Shaping a minibinder for a MazF family protein

An isoleucine sits on a loop of our target, offering a greasy side chain just ahead of a run of charged ones. The target is a MazF family transcriptional regulator from Pseudonocardiales, possibly a single domain of it, and the binder has 68 residues. Every structure and binding effect here is a prediction, and none is a measurement.

Target sequence: MRRGEVWRYRSVIEREGRSPLRLILSADSLIASSSVPTVYGAHFADTDPQSLVAVRVGEFGWANLVEIDRPLRSRLIERVGEATTVEMEQIDNALRATFEL

Starting binder: HLSKKDKKIIKILEKIKDFLIPLVFELQKERKKARKRGDKLAKILSTIIDILADAIDYLQTQIEIIKQ

Folding the sequences together gives this model.
Amino acid sequence: MRRGEVWRYRSVIEREGRSPLRLILSADSLIASSSVPTVYGAHFADTDPQSLVAVRVGEFGWANLVEIDRPLRSRLIERVGEATTVEMEQIDNALRATFEL
Amino acid sequence: HLSKKDKKIIKILEKIKDFLIPLVFELQKERKKARKRGDKLAKILSTIIDILADAIDYLQTQIEIIKQ
């Protein structure tokens, strides 16, 4: 697991109409720490949320940087892909805009 | 190894979770009925179900943090 990878999340209750995917946002050094059972991830939307801080990531949908959660590593059950370098530059810009950095 | 205090906390969190799960299943049944009728209730129930499902996931997260 590394920053910029797209993983499938398994909730306790099966959800409808919501993407189960997460874009991993945590720094690789934090992901490597065995003492931290969670990571930060952005939700995906299947349709364009028309948000200034939503970024299209390949075929996975739109990573919505307004919707960041902190999933358990054990519930990120499958790596399905990763964002490109260009897409991650857009993600970084969206994060800066989201938090006014 | 879990302490006696940690085991008690886990039991309480599991009780709350086990109470909420059947409630979500009942709401899913009512949503299915409402969708069949084309009733606005289906959208309201979907929002309530998502809130409760998020709470259930949060409880599970706290349980697993304690067990680590």
């Amino acid at each position: 697991m590394r920053r910029g990878e797209v993983w499938r999340y398994r909730s306790v209750i099966e959800r409808e109409g919501r993407s189960p995917l997460r874009l991993i946002l945590s720094a690789d050094s934090l992901i490597a720490s065995s003492s931290v059972p969670t990571v930060y991830g952005a939700h995906f939307a299947d349709t364009d949320p028309q948000s200034l801080v939503a970024v299209r990531v390949g075929e996975f949908g739109w990573a919505n940087l307004v919707e960041i959660d902190r999933p358990l590593r054990s519930r990120l059950i499958e790596r399905v892909g990763e964002a490109t370098t260009v897409e991650m530059e857009q993600i970084d810009n969206a994060l800066r805009a989201t938090f006014e950095l | 190894h879990l302490s006696k205090k940690d085991k008690k906390i886990i039991k309480i969190l599991e009780k709350i979770k086990d109470f909420l799960i059947p409630l979500v299943f009942e709401l899913q049944k009512e949503r299915k009925k409402a969708r069949k009728r084309g009733d606005k209730l289906a959208k309201i129930l979907s929002t309530i179900i998502d809130i409760l499902a998020d709470a259930i996931d949060y409880l599970q997260t706290q349980i697993e943090i304690i067990k680590q």

That isoleucine is the target's Ile13, met by Ile21, Val24 and Phe25 on the binder's first helix. The binder's second helix runs past the target's Arg15, Val12 and Leu72. Changes are always in the binder, and each variant is compared with the template, the best design so far.

Problem. Would phenylalanine in place of Asp57, on the second helix, be a gain or a loss for binding?

Solution. A large predicted loss. Asp57 hydrogen-bonds to the target's Tyr9 and Val12 backbone, rests against Ser11 and forms a salt bridge with Arg15. A phenyl ring cannot supply those polar bonds, which may be why no reliable complex emerges.

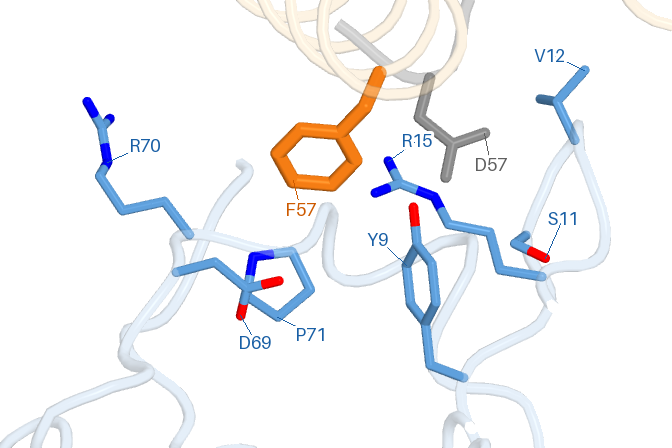
Phenylalanine (orange) in place of Asp57 (gray), with target residues in blue, including Tyr9, Ser11, Val12 and Arg15. Each close-up shows one of several predicted models, with close polar atoms joined by dashes; the description keeps to bonds found in a majority of the models.

Problem. Do glutamate in place of Asp54 and arginines in place of Glu64 and Gln68 reduce affinity?

Solution. Yes, predicted affinity decreases. Glu54 keeps the salt bridges to the target's Arg15 and Arg18, and Arg64 stays against Leu72 while adding a hydrogen bond to Ser74. But Arg68, at the binder's tip, gives up the target's Pro37, and the binder's Asp57 loses its bridge to Arg15. No single change can be blamed.

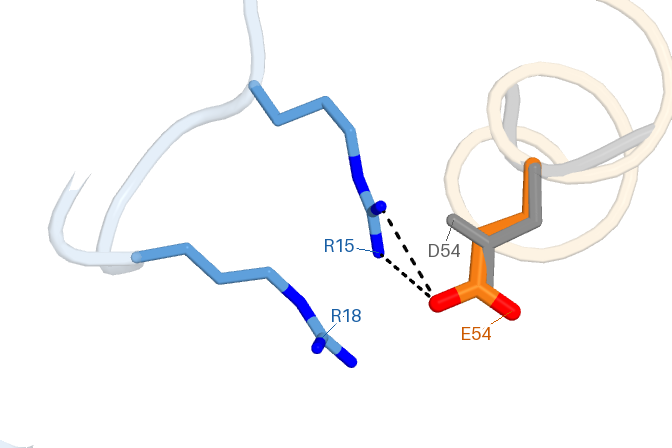
Glutamate in place of Asp54, beside the target's Arg15 and Arg18.

Problem. How would proline in place of Arg35, with asparagines in place of Ala53 and Asp57, change the interaction?

Solution. It would weaken it greatly, the prediction says, leaving no trustworthy arrangement. Arg35 pairs with the target's Glu16, Ala53 lies against Ile13 and Arg15, and Asp57 offers Arg15 a negative charge. The changes remove both charges, and proline may also disturb the first helix.

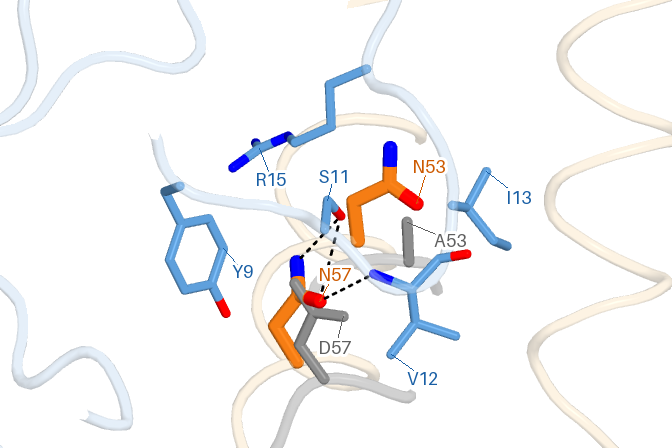
Asparagines in place of Asp57 and Ala53, near the target's Tyr9, Val12, Ile13 and Arg15.

Problem. Would histidine in place of Ala53 alone be a gain or a loss?

Solution. A predicted gain, and this variant becomes the template. Like alanine, histidine lies against the target's Ile13 and Arg15, and its polar ring plausibly covers that half-greasy, half-charged spot better. The gain comes although a backbone hydrogen bond to Arg15 disappears, along with the bridges from the binder's Arg35 and Asp54 to the target's Glu16 and Arg18, respectively.

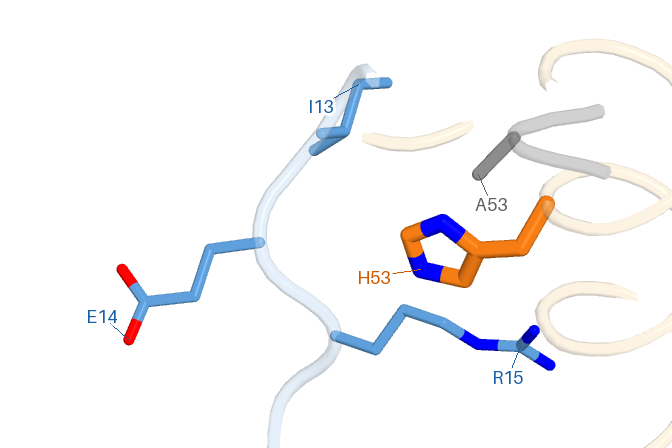
Histidine in place of Ala53, with the target's Ile13, Glu14 and Arg15.

Problem. Do alanine in place of Arg31, glycine in place of Asp50 and tyrosine in place of His53 reduce affinity?

Solution. Yes, computed affinity falls sharply. Tyr53 keeps histidine's contacts and adds a hydrogen bond to the target's Glu14 backbone. However, Arg31's salt bridge to the target's Glu16 is gone, as are Asp50's to Arg15 and Arg18. Those losses may outweigh the new bond, or tyrosine itself may fit poorly.

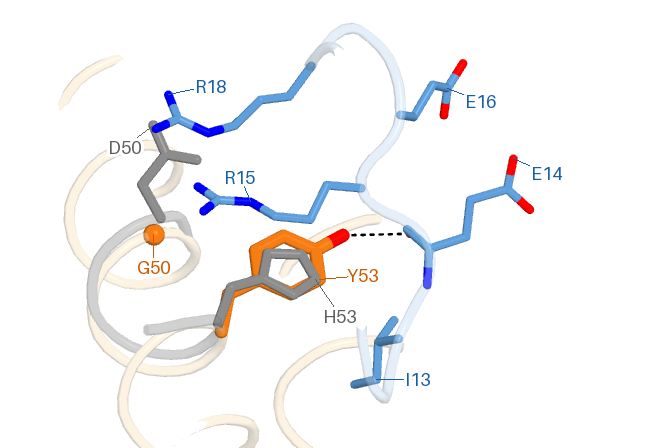
Tyrosine in place of His53 and glycine in place of Asp50, near the target's Ile13, Glu14, Arg15 and Arg18.

Problem. How would methionine in place of Ile21, serine in place of His53 and histidine in place of Asp57 change the interaction?

Solution. It is expected to weaken it severely, and the binder finds no dependable placement. Ile21 and His53 both cover the target's Ile13, while Asp57 bonds to Tyr9 and Val12. Replacing Asp57 is again a suspect, though the other changes may contribute.

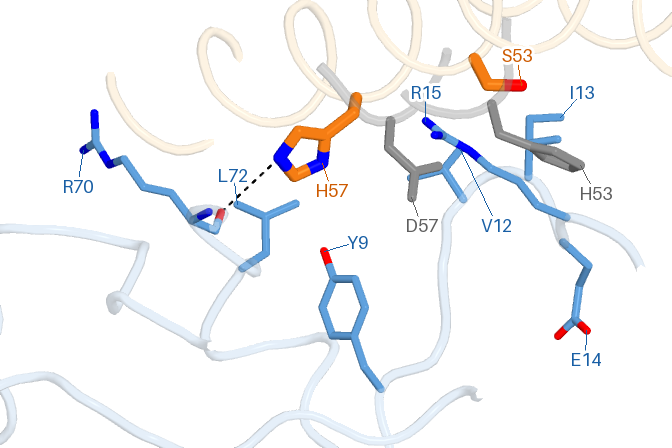
Histidine in place of Asp57 and serine in place of His53, near the target's Tyr9, Val12, Ile13 and Arg15.

Problem. Would threonine in place of Val24, serine in place of Asp50 and leucine in place of Ile65 be a gain or a loss?

Solution. A large loss in predicted binding. Thr24 still meets the target's Ile13, and Leu65 keeps Pro37 while also reaching Leu72. Ser50, though, cannot sustain aspartate's bridges to the target's Arg15 and Arg18. That missing charge is a plausible cause, as is the hydroxyl brought up to Ile13.

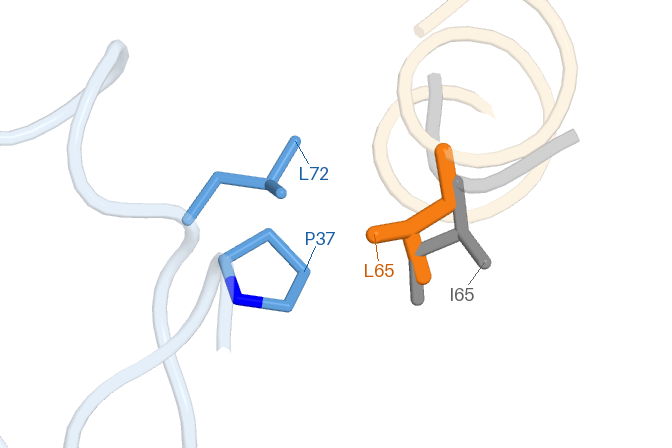
Leucine in place of Ile65, with the target's Pro37 and Leu72.

Problem. Does phenylalanine in place of His53 reduce affinity?

Solution. Yes, modelled affinity drops steeply. The ring still lies against the target's Ile13 and Arg15, but the binder's Arg31 loses its bridge to Glu16, and Asp57 sits less snugly against the target's Tyr9. Perhaps a larger, nonpolar ring nudges the binder out of position, and tyrosine's bulk could have done likewise.

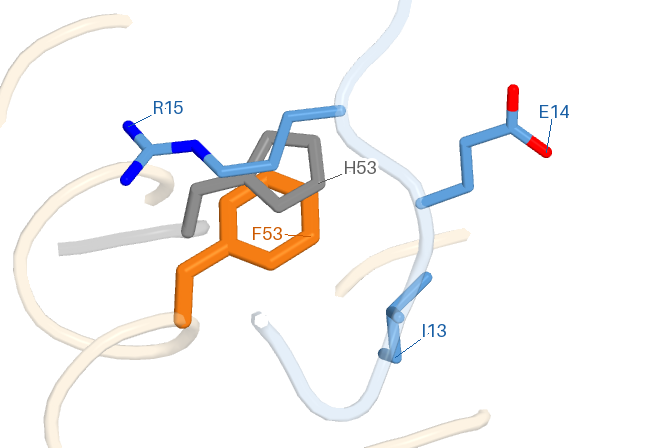
Phenylalanine in place of His53, with the target's Ile13, Glu14 and Arg15.

Problem. How would serine in place of Ile21, threonine in place of Ile56 and arginine in place of Thr61 change the interaction?

Solution. It would weaken it greatly in the model, which yields no credible complex. The original residues touch the target's Ile13, Val12 and Leu72, respectively. Each replacement is more polar, so together they probably spoil the hydrophobic contact.

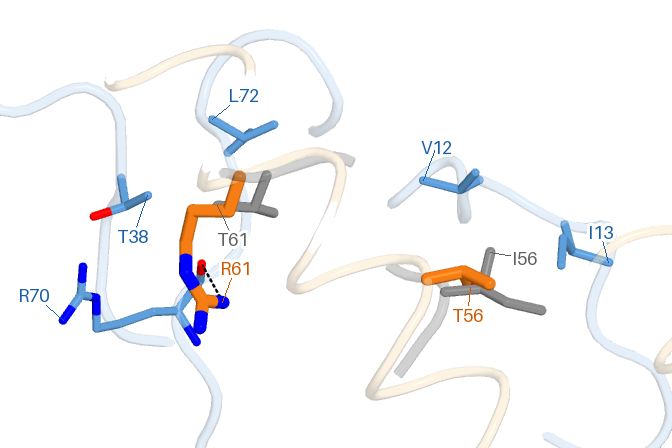
Arginine in place of Thr61 and threonine in place of Ile56, near the target's Val12, Arg70 and Leu72.

Problem. Would lysine in place of Glu26, arginine in place of Gln28 and lysine in place of Glu64 be a gain or a loss?

Solution. A computed gain, and all three enter the template. Gln28, on the first helix, has no lasting contact, whereas Arg28 bridges to the target's Glu16 and hydrogen-bonds to the Glu14 backbone. Lys64 stays against the target's Leu72 but gives up glutamate's bonds to Ser74 and Arg75. Position 26 remains out of contact. Arg28 is the tempting explanation, but it is not tested alone.

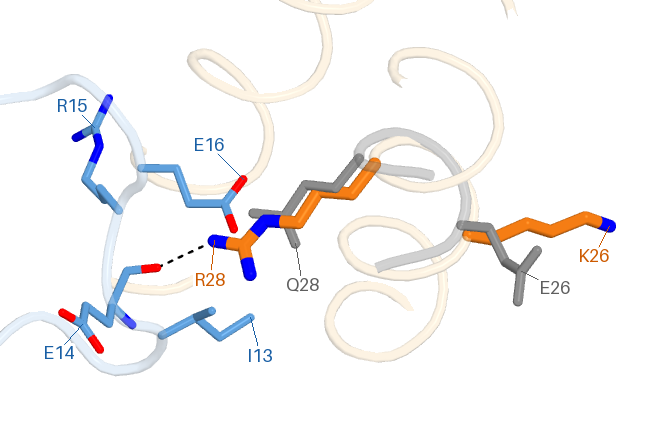
Arginine in place of Gln28 and lysine in place of Glu26, with the target's Ile13 through Glu16.

Problem. Does asparagine in place of Asp18 reduce affinity?

Solution. No, predicted affinity seems steady. Neither side chain holds a contact with the target from this spot on the first helix. The template keeps aspartate.

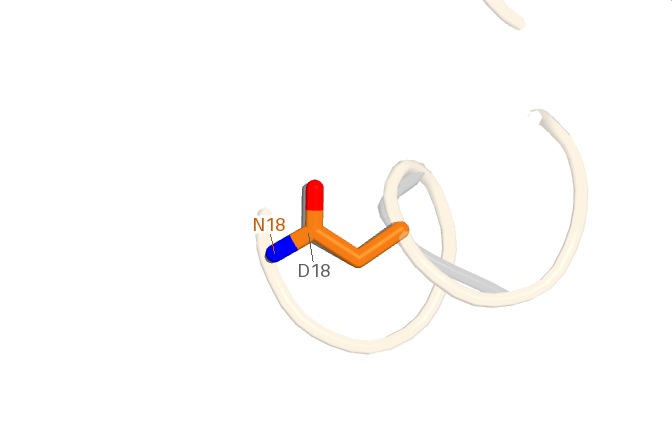
Asparagine in place of Asp18, with no target residue close enough to draw.

Problem. How would leucine in place of Lys4 change the interaction?

Solution. It likely wouldn't change its predicted strength. Both residues sit away from the target, early in the first helix. A hydrogen bond appears from the binder's His53 to the target's Ile13 backbone without evident benefit, and Lys4 stays.

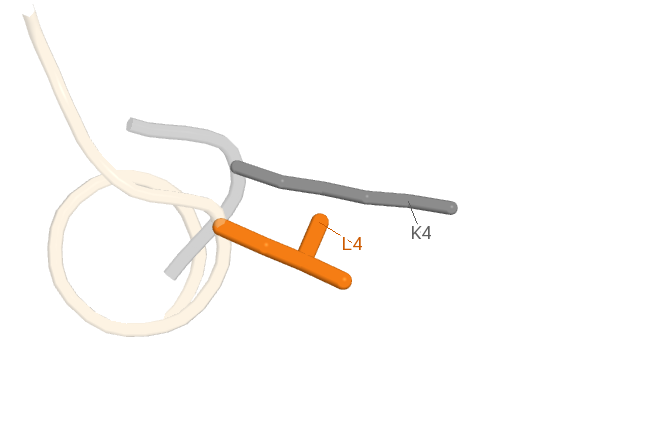
Leucine in place of Lys4, with no target residue nearby.

Problem. Would lysine in place of Asp6, also early in the first helix, be a gain or a loss?

Solution. A predicted gain, so Lys6 joins the template. Neither residue makes lasting contact with the target, and the contacts do not explain the improvement.

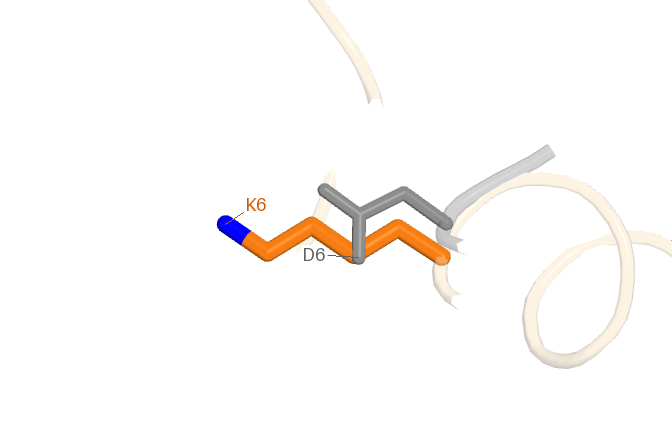
Lysine in place of Asp6, with no target residue in range.

Problem. Does tryptophan in place of Ile56 reduce affinity?

Solution. Yes, expected affinity falls steeply, and no convincing complex forms. Ile56 fits against the target's Val12. Tryptophan is also hydrophobic, but probably too bulky for that space.

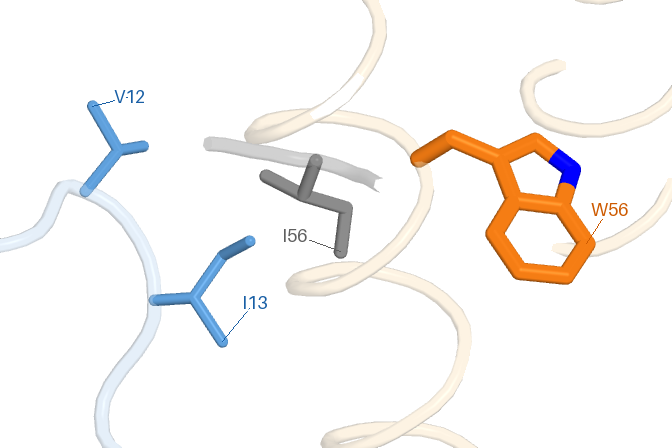
Tryptophan in place of Ile56, beside the target's Val12 and Ile13.

Problem. How would tyrosine in place of Phe25, glutamine in place of Arg28 and phenylalanine in place of Gln60 change the interaction?

Solution. It likely wouldn't change it much, by the prediction, and the template stands. Tyr25 keeps the target's Ile13, and Phe60 extends its reach from Val12 to Leu72 and Arg75. Gln28 loses arginine's bonds to the target's Glu14 and Glu16, while the binder's Arg35 picks up Glu16. Gains and losses may cancel.

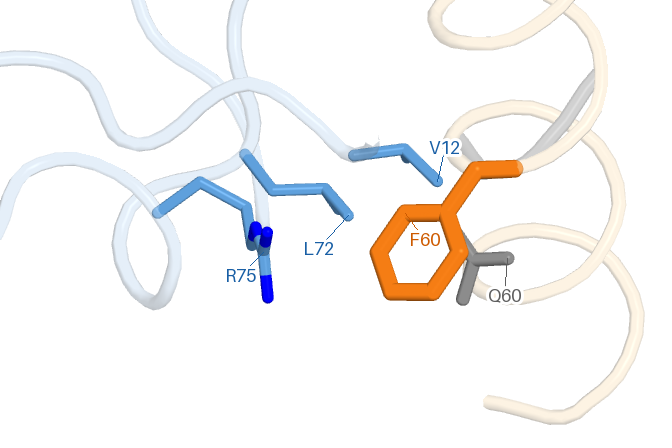
Phenylalanine in place of Gln60, with the target's Val12, Leu72 and Arg75.

Problem. Would glutamine in place of Asp54 be a gain or a loss?

Solution. A large predicted loss, with no reliable binding arrangement. Asp54 forms a salt bridge with the target's Arg15. Glutamate preserved that bridge earlier, so the trouble is more likely glutamine's lack of charge than its length.

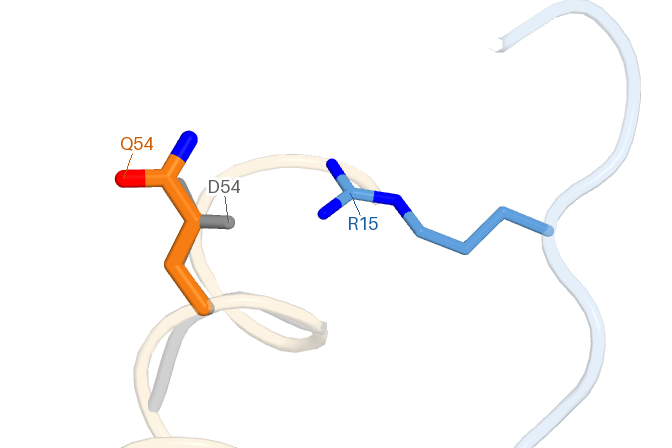
Glutamine in place of Asp54 near the target's Arg15, with the variant overlaid on the template's position.

Problem. Does lysine in place of Arg31 reduce affinity?

Solution. No, computed affinity seems steady, and the template keeps arginine. Lysine lets go of the target's Glu16, perhaps harmlessly because the binder's Arg28 also pairs with it.

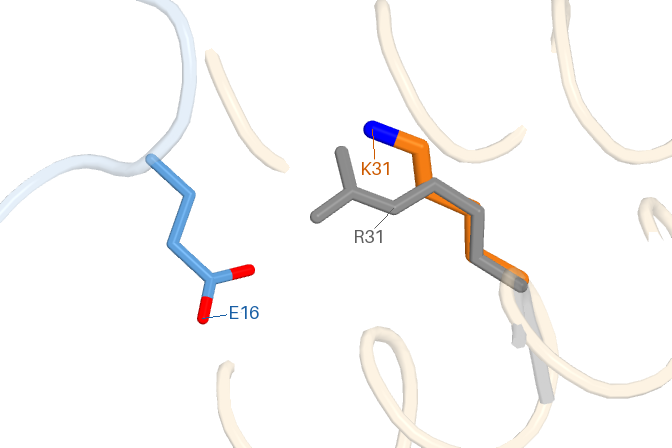
Lysine in place of Arg31, near the target's Glu16.

Problem. How would valine in place of Gln60, lysine in place of Thr61 and leucine in place of Gln68 change the interaction?

Solution. It would weaken it markedly, as modelled. The three positions still meet the target's Val12, Leu72 and Pro37, respectively. But Lys61, while bonding to the backbone of the target's Arg70, brings like charges together, and the binder's Asp57 loses its hold on Tyr9, Ser11 and Val12. Repulsion may be shifting the helix, though Lys61 is not isolated here.

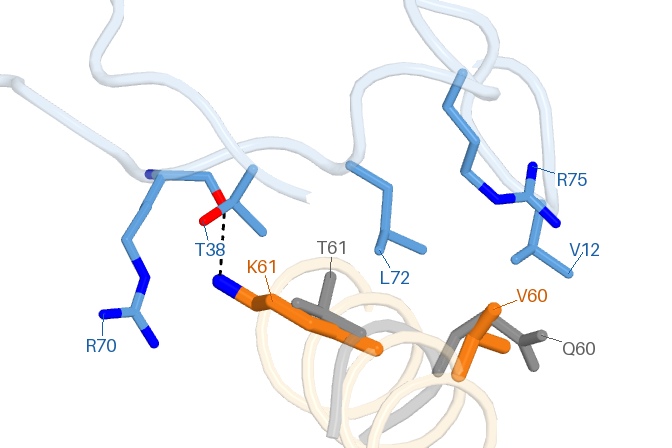
Lysine in place of Thr61 and valine in place of Gln60, near the target's Val12, Arg70 and Leu72.

Problem. Would histidine in place of Arg28, glutamine in place of Asp54 and histidine in place of Gln62 be a gain or a loss?

Solution. A large computed loss, leaving the binder's placement uncertain. Arg28 and Asp54 supply bridges to the target's Glu16 and Arg15, while Gln62 only grazes Arg70. Glutamine at 54 does comparable damage alone, so we learn little about the histidines.

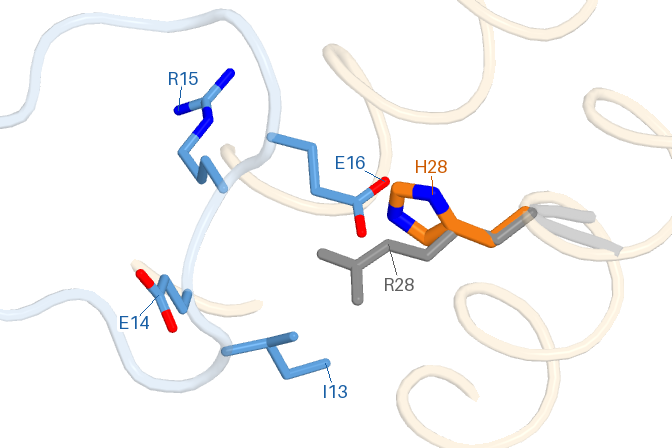
Histidine in place of Arg28 near the target's Glu14 and Glu16, with the variant overlaid on the template's position.

The best design overall carries Lys6, Lys26, Arg28, His53 and Lys64. It is predicted to bind far better than the starting design, and its interface is modelled with confidence.

Final binder: HLSKKKKKIIKILEKIKDFLIPLVFKLRKERKKARKRGDKLAKILSTIIDILHDAIDYLQTQIKIIKQ

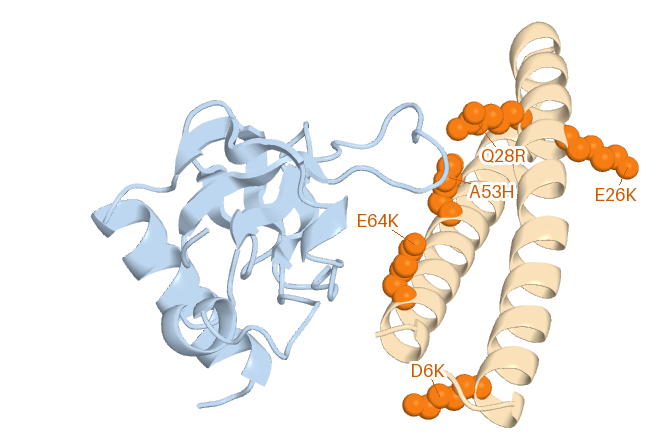
The final complex, with the target pale blue, the binder pale orange and side chains that differ from the start as orange spheres.

What does this target want from a binder? The predictions favor Asp57 bonded to the target's Tyr9 and Val12 backbone, and negative charge at binder position 54, and probably 50, facing Arg15. They favor histidine at 53 over alanine or phenylalanine, and nonpolar side chains at 21, 24 and 25 around the target's Ile13, although tyrosine at 25 appears tolerable. A moderately sized hydrophobic residue at 56 suits the target's Val12, and an arginine on the first helix seems to suit Glu16, with some freedom in its position. Lysine at 6 is favored for reasons the contacts leave open.

The predictions argue against neutralizing the binder's interface aspartates, against phenylalanine at 53 or 57 and tryptophan at 56, and, less certainly, against positive charge at 61 beside the target's Arg70.